# Minibinder mutations against a Devosia plasmid stabilization protein

The target was a plasmid stabilization protein from an unclassified Devosia.

Target sequence: MIVVQLTPAAVEDLADIARFIVVDSPSRAASFVQELVEACEGLADHPERFAMLDRYEHKALRRRPIGQYLIVYRILNSGVEVIRVLSAWQDLDDALDGL

Starting minibinder: DDERIRRGSLRAIAEALKASFLDAPEEAYRAVIKEKIREAREEDPDIDVDEVFKKYEGDWEDFERVLTEIFERILALMLRFRQ

Co-folded model of the target and the binder:
């Protein structure tokens, strides 16, 4: 079984998403963050099935789209590492700087 | 045992994140609700403001109840590889 791990930055991304939604809809914030977490856990199943992230193939980054967000991850010998959970409208170069 | 100590630390971190997480969003939510109640009173002066406010507080309380489970699950995923 492939083990899925979230980086601290990915955890903060999930918290920020919840903070953004909760002001308008507490129930939607809970359900959507739960959906994102389930999608992260689901990367344990055939994580290679989602496309590589354009311009980051040399770093082995992949992306799983969920709504307007991208779960950015890579496959390591130790398992799947979720790097960030980003808005599809964000500047990916800024968000992934230092990788 | 190292695992038991690590689990105790994870719970403490989760509770600290939850407490910090709830302060600013709760104030923002209450401000939005006050405005929604003001607008509702303009459309229906006989509206039961207390009942409307109770509903919105109930929605927030439901969110708080679920949030602990969500944060524990998120943090467990963050620390899986460190074991």

All structures were models, and computation rather than measurement decided whether a mutation strengthened, weakened or maintained binding.

## Trial 1: F81H

Binder Phe81, in the C-terminal loop, lay against target Gln5. With histidine there, predicted binding was essentially unchanged, and the starting design remained the reference, the best design so far. His81 made no consistent target contact, suggesting that the phenyl ring had contributed little.

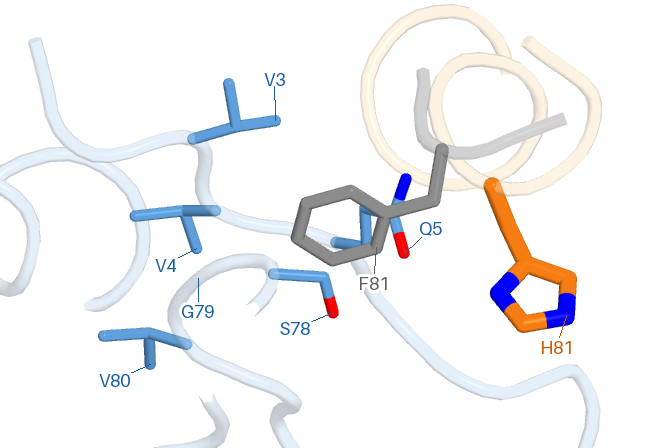
F81H near target Val3, Val4 and Gln5, with the old side chain gray, the new one orange and target residues blue. These views use one predicted model apiece and draw its polar contacts as dashes; some don't hold up in repeat predictions, and the text doesn't count them.

## Trial 2: R73Y+L77E

In binder helix 2, Arg73 touched target Val37 and formed a salt bridge with Glu41. Leu77 rested on target Leu6 and Glu41 and shared a backbone hydrogen bond with Leu6. The calculation disfavored the pair, which was dropped. The variant could not be placed reliably on the target. Removing a positive charge and adding a negative one near Glu41 could have caused repulsion, but neither mutation was tested alone.

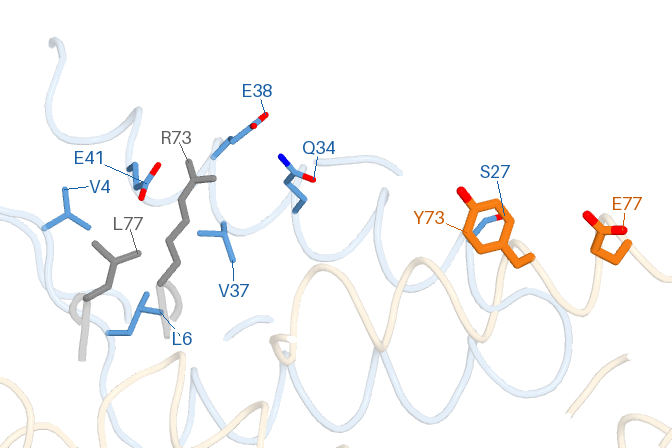
R73Y+L77E overlaid on the reference pose, near target Leu6, Val37 and Glu41.

## Trial 3: F81Y

Tyrosine added a hydroxyl to binder Phe81, the neighbor of target Gln5. Predicted binding stayed level, so the reference stood. Tyr81 touched target Gln5 and Glu81, hydrogen bonding to the former through backbone and also to the latter, while binder Arg73 gained a salt bridge with target Glu38. These polar bonds may only have replaced bonds to water.

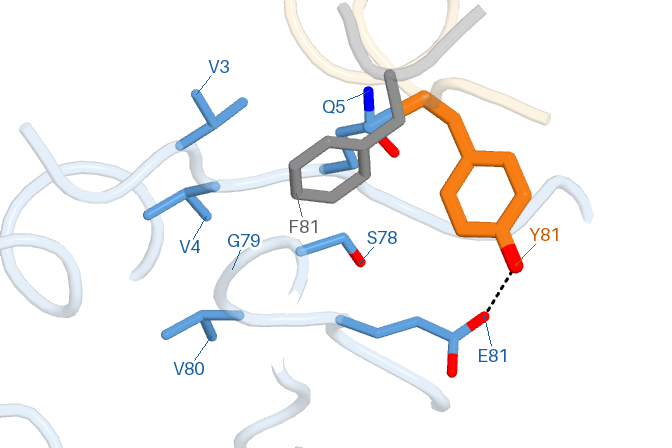
F81Y beside target Gln5 and Glu81.

## Trial 4: A28T

Ala28, in binder helix 1, contacted target Val23. Threonine made no appreciable difference to predicted binding and was not kept. It touched the same valine, and the bridge from binder Arg73 to target Glu38 appeared again. The site apparently had room for a small branched residue but no need for one.

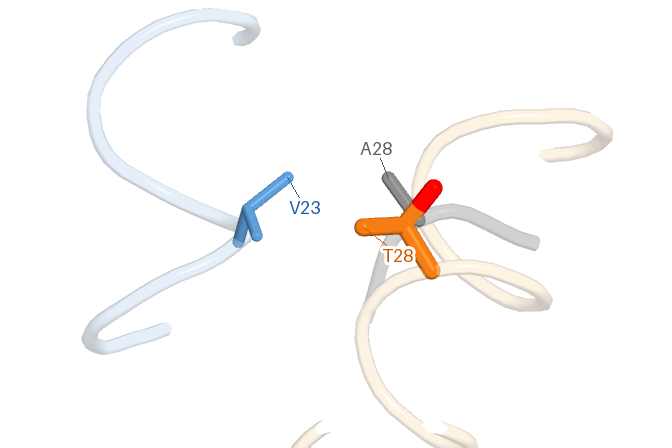
A28T beside target Val23.

## Trial 5: I74Y

Ile74 of binder helix 2 sat against a hydrophobic patch of target Val11, Leu14 and Val37. Predicted binding was much weaker with tyrosine, which was discarded. No dependable bound arrangement emerged. A long, rigid ring with a polar tip probably did not fit the space that isoleucine had filled.

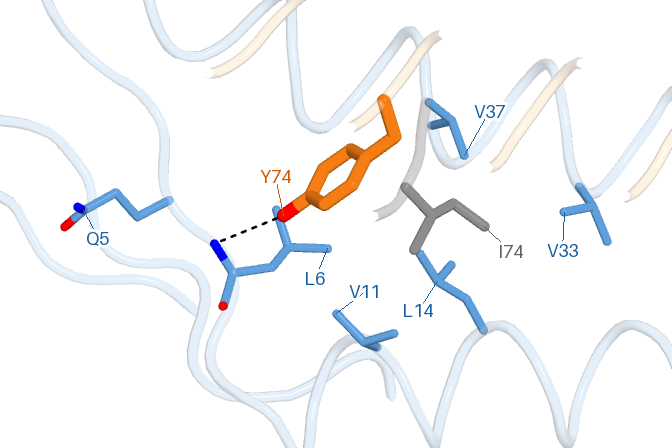
I74Y among target Val11, Leu14 and Val37.

## Trial 6: V32T

Binder Val32, in helix 1, leaned on target Val23. The similarly shaped threonine left predicted binding about the same and was not adopted. Thr32 hydrogen bonded to the Val23 backbone, and binder Phe71 reached target Ala15. The polar bond may have offset the lost nonpolar contact.

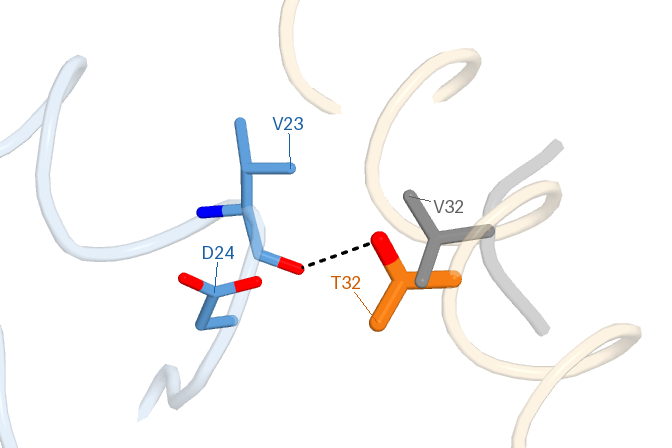
V32T near target Val23 and Asp24.

## Trial 7: L67M

Leu67, in binder helix 2, had no persistent contact with the target. Methionine was predicted to strengthen binding greatly, and this variant became the reference. Met67 reached target Ala30 and Val33, probably because its unbranched, flexible chain could extend to nonpolar surface that leucine missed.

Other contacts shifted too, and may have shared in the gain. Binder Phe21 left target Ala18 and Arg19 for Val11 and Leu14, binder Leu77 picked up target Val4, and binder Ala28 lost target Val23.

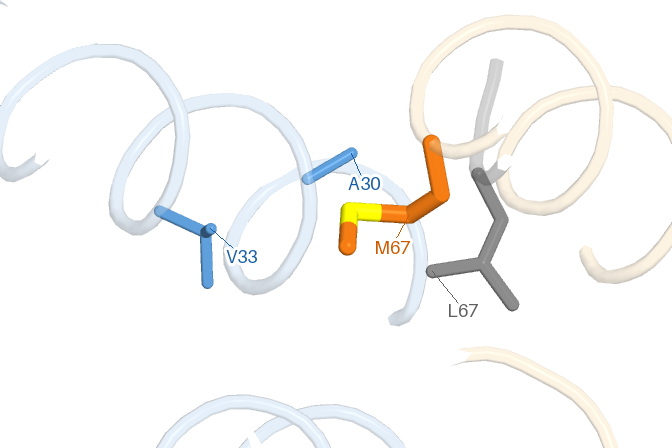
L67M beside target Ala30 and Val33.

## Trial 8: F81W

In the new reference, binder Phe81 touched target Gln5 and Ser78. The calculation was indifferent to tryptophan, so phenylalanine stayed. Trp81 spread over target Gln5, Thr7 and Glu81. As with histidine and tyrosine, different contacts brought no advantage, suggesting a peripheral position.

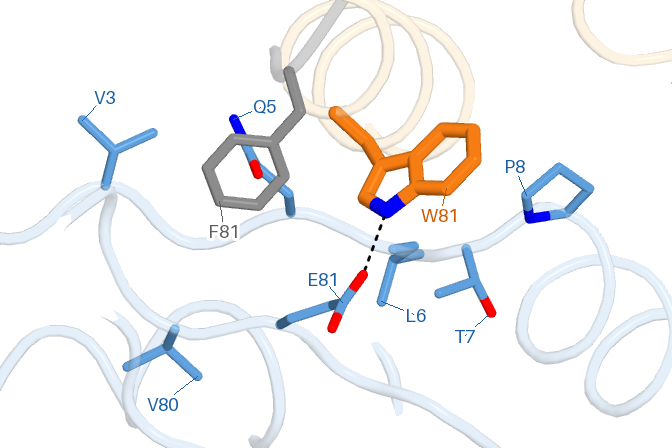
F81W near target Gln5, Thr7 and Glu81.

## Trial 9: F63V

Phe63 of binder helix 2 covered target Val22, Pro26, Ala29 and Ala30. Valine reduced predicted binding and was rejected. Val63 retained only Pro26, and binder Met67 lost target Val33. Binder Phe21, Ile70 and Ile74 found new partners, but these apparently could not replace a broad ring lying over small nonpolar residues.

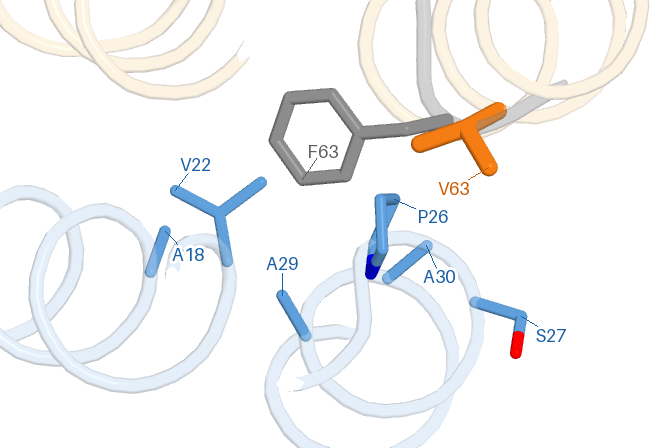
F63V facing target Val22, Pro26, Ala29 and Ala30.

## Trial 10: F21H+V66I

Binder Phe21, in helix 1, contacted target Val11, Leu14 and Ala15, while Val66 in helix 2 touched target Ala30. Together the mutations were strongly disfavored by the calculation, and neither was kept. His21 held only Ala15, Ile66 still met Ala30, and binder Leu77 lost target Val4. The smaller, more polar ring at position 21 was the likelier cause, although the pairing left this unproven.

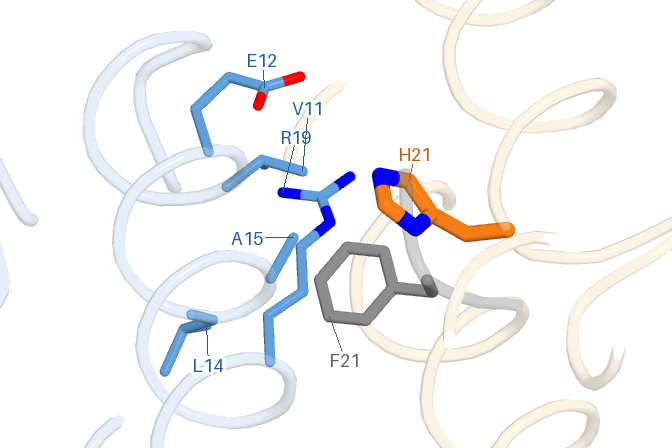
F21H, one of the two mutations, near target Val11, Leu14 and Ala15.

## Trial 11: M78Y

Met78, at the end of binder helix 2, touched target Pro8 and Val11 and made a backbone hydrogen bond to Gln5. Predicted binding was stronger with tyrosine, making L67M+M78Y the reference. Tyr78 kept Pro8 and Val11 and added Thr7, without the hydrogen bond. Aromatic rings often sit well against proline, which may explain the gain.

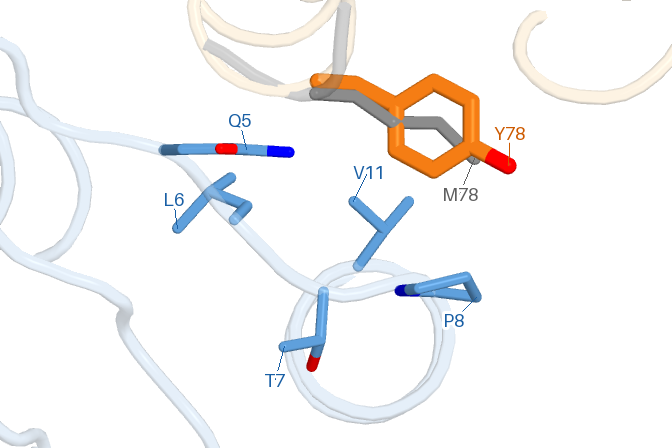
M78Y beside target Thr7, Pro8 and Val11.

## Trial 12: R80H

Arg80, in the binder's C-terminal loop, lay against target Gln5. Histidine sharply reduced predicted binding and was set aside. His80 touched target Val3 instead. Farther away, binder Phe21 lost target Val11 and Leu14, and binder Tyr29 traded target Val22 for Val23. The ring may have disturbed the binder's seating, but the local contacts did not explain so large an effect.

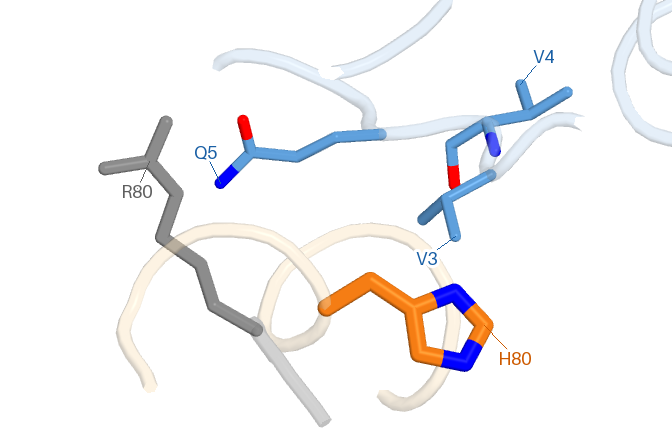
R80H next to target Val3, Val4 and Gln5.

## Trial 13: F21N

Asparagine replaced binder Phe21, which covered target Val11, Leu14 and Ala15. Predicted binding was far weaker, and the reference was retained. The model gave no trustworthy placement for the variant. A short polar amide presumably could not cover this hydrophobic patch, in line with the earlier His21 variant.

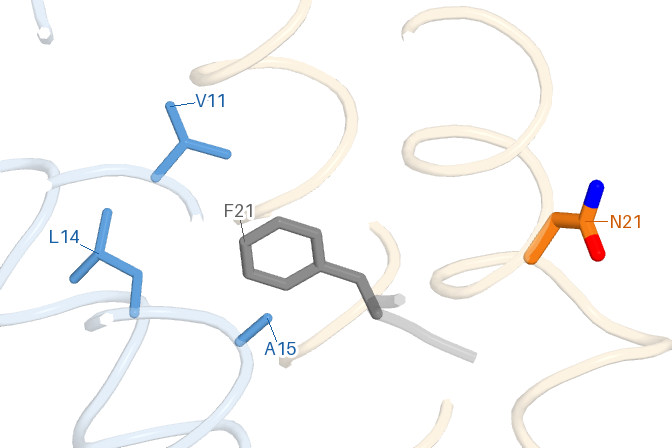
F21N overlaid on the reference pose, near target Val11, Leu14 and Ala15.

## Trial 14: I70T+R80A

Binder Ile70, in helix 2, touched target Gln34, and Arg80 touched target Gln5. The calculation favored the pair, and both joined L67M+M78Y in the reference. Thr70 contacted Val33, Gln34 and Val37, while Ala80 stayed against Gln5 and gained a backbone hydrogen bond to it. Binder Pro25 added target Val22 as Trp60 lost it, and binder Arg73 packed against target Glu38. Smaller side chains may have allowed a closer fit, but their separate contributions were unknown.

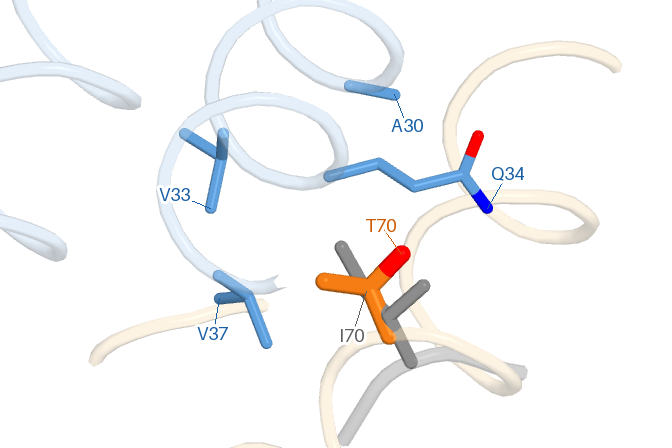
I70T, one of the two mutations, near target Val33, Gln34 and Val37.

## Trial 15: V32A+T70H

Binder Val32 contacted target Val23, and Thr70 met target Val33, Gln34 and Val37. This combination was predicted to weaken binding greatly and was not carried forward. Ala32 still touched Val23, but His70 kept only Gln34, and binder Met67 lost target Ala30. Histidine may have wedged the helices apart, though a cost from the alanine could not be excluded.

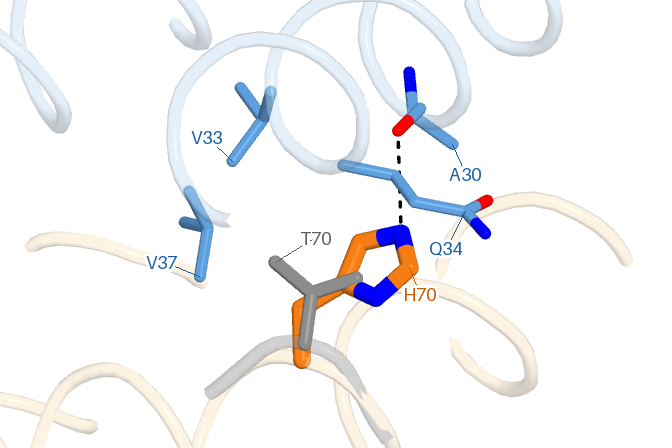
T70H, one of the two mutations, near target Ala30, Val33, Gln34 and Val37.

## Trial 16: K55E

Lys55, in binder helix 2, had no regular partner on the target. Reversing its charge left predicted binding effectively unchanged, and lysine was retained. Glu55 likewise stayed clear of the target, which probably explained the tolerance. Small shifts elsewhere included loss of the hydrogen bond from binder Ala80 to target Gln5.

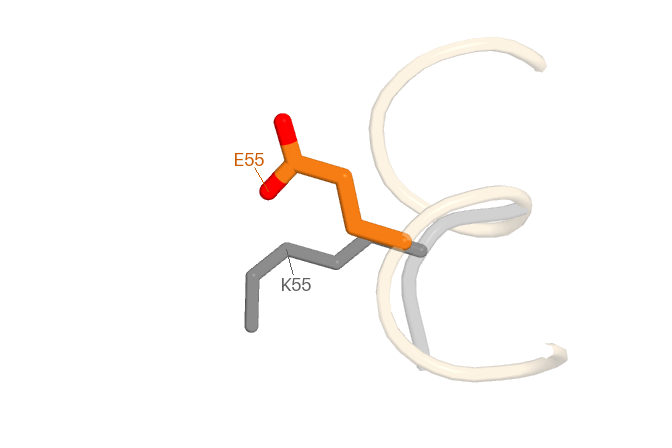
K55E, with no target residue close enough to be drawn.

## Trial 17: P25I

Pro25 of binder helix 1 rested on target Arg19 and Val22. Predicted binding was weaker with isoleucine, so proline remained. Ile25 kept both contacts and added target Ala18, while binder Arg73 lost its packing against target Glu38. The contacts offered no clear explanation, though proline may have held the local backbone in a useful shape.

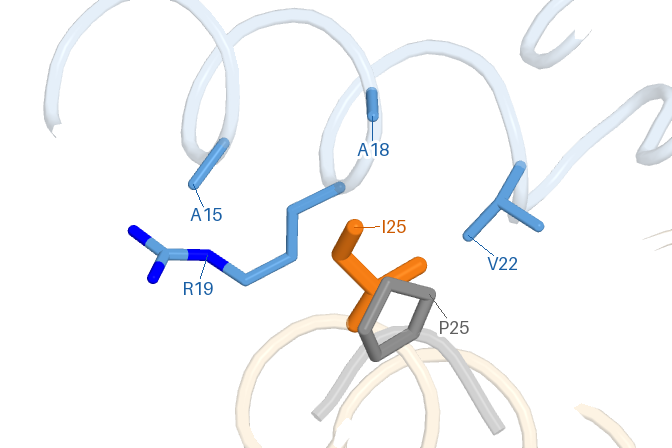
P25I near target Ala18, Arg19 and Val22.

## The final design

The best design carried L67M+I70T+M78Y+R80A. Its predicted binding was much stronger than that of the starting design, and its interface was modelled with confidence.

Final sequence: DDERIRRGSLRAIAEALKASFLDAPEEAYRAVIKEKIREAREEDPDIDVDEVFKKYEGDWEDFERVMTETFERILALYLAFRQ

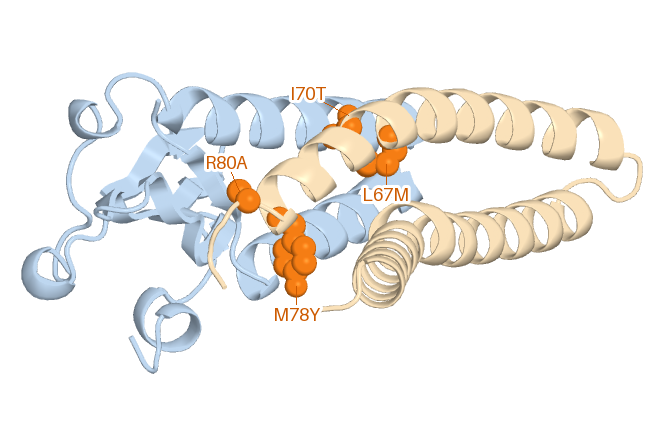
The final complex, with the target pale blue, the binder pale orange and side chains that differ from the start as orange spheres.

## What the predictions favored

The target mainly called for nonpolar side chains shaped to its helical surface. Binder Phe21 covered target Val11, Leu14 and Ala15, and binder Ile74 met Val11 and Val37. Binder Phe63 spanned target Val22, Pro26, Ala29 and Ala30, with the flexible Met67 extending coverage to Val33. The aromatic Tyr78 suited target Pro8 and Val11.

The predictions also favored small residues at binder positions 70 and 80, tested only together, and keeping Pro25. Binder Arg73 supplied a positive charge for target Glu38 and Glu41, and Leu77 packed on the target's Val4 and Leu6 while bonding to the Leu6 backbone. Binder positions 28, 55 and 81 tolerated the substitutions tried, as position 32 did threonine.

The mutations to avoid were a polar residue at binder position 21, a small one at 63, isoleucine at 25, tyrosine at 74 and histidine at 80. Histidine at 70 and the loss of Arg73 or Leu77 were also suspect, on evidence from paired mutations only.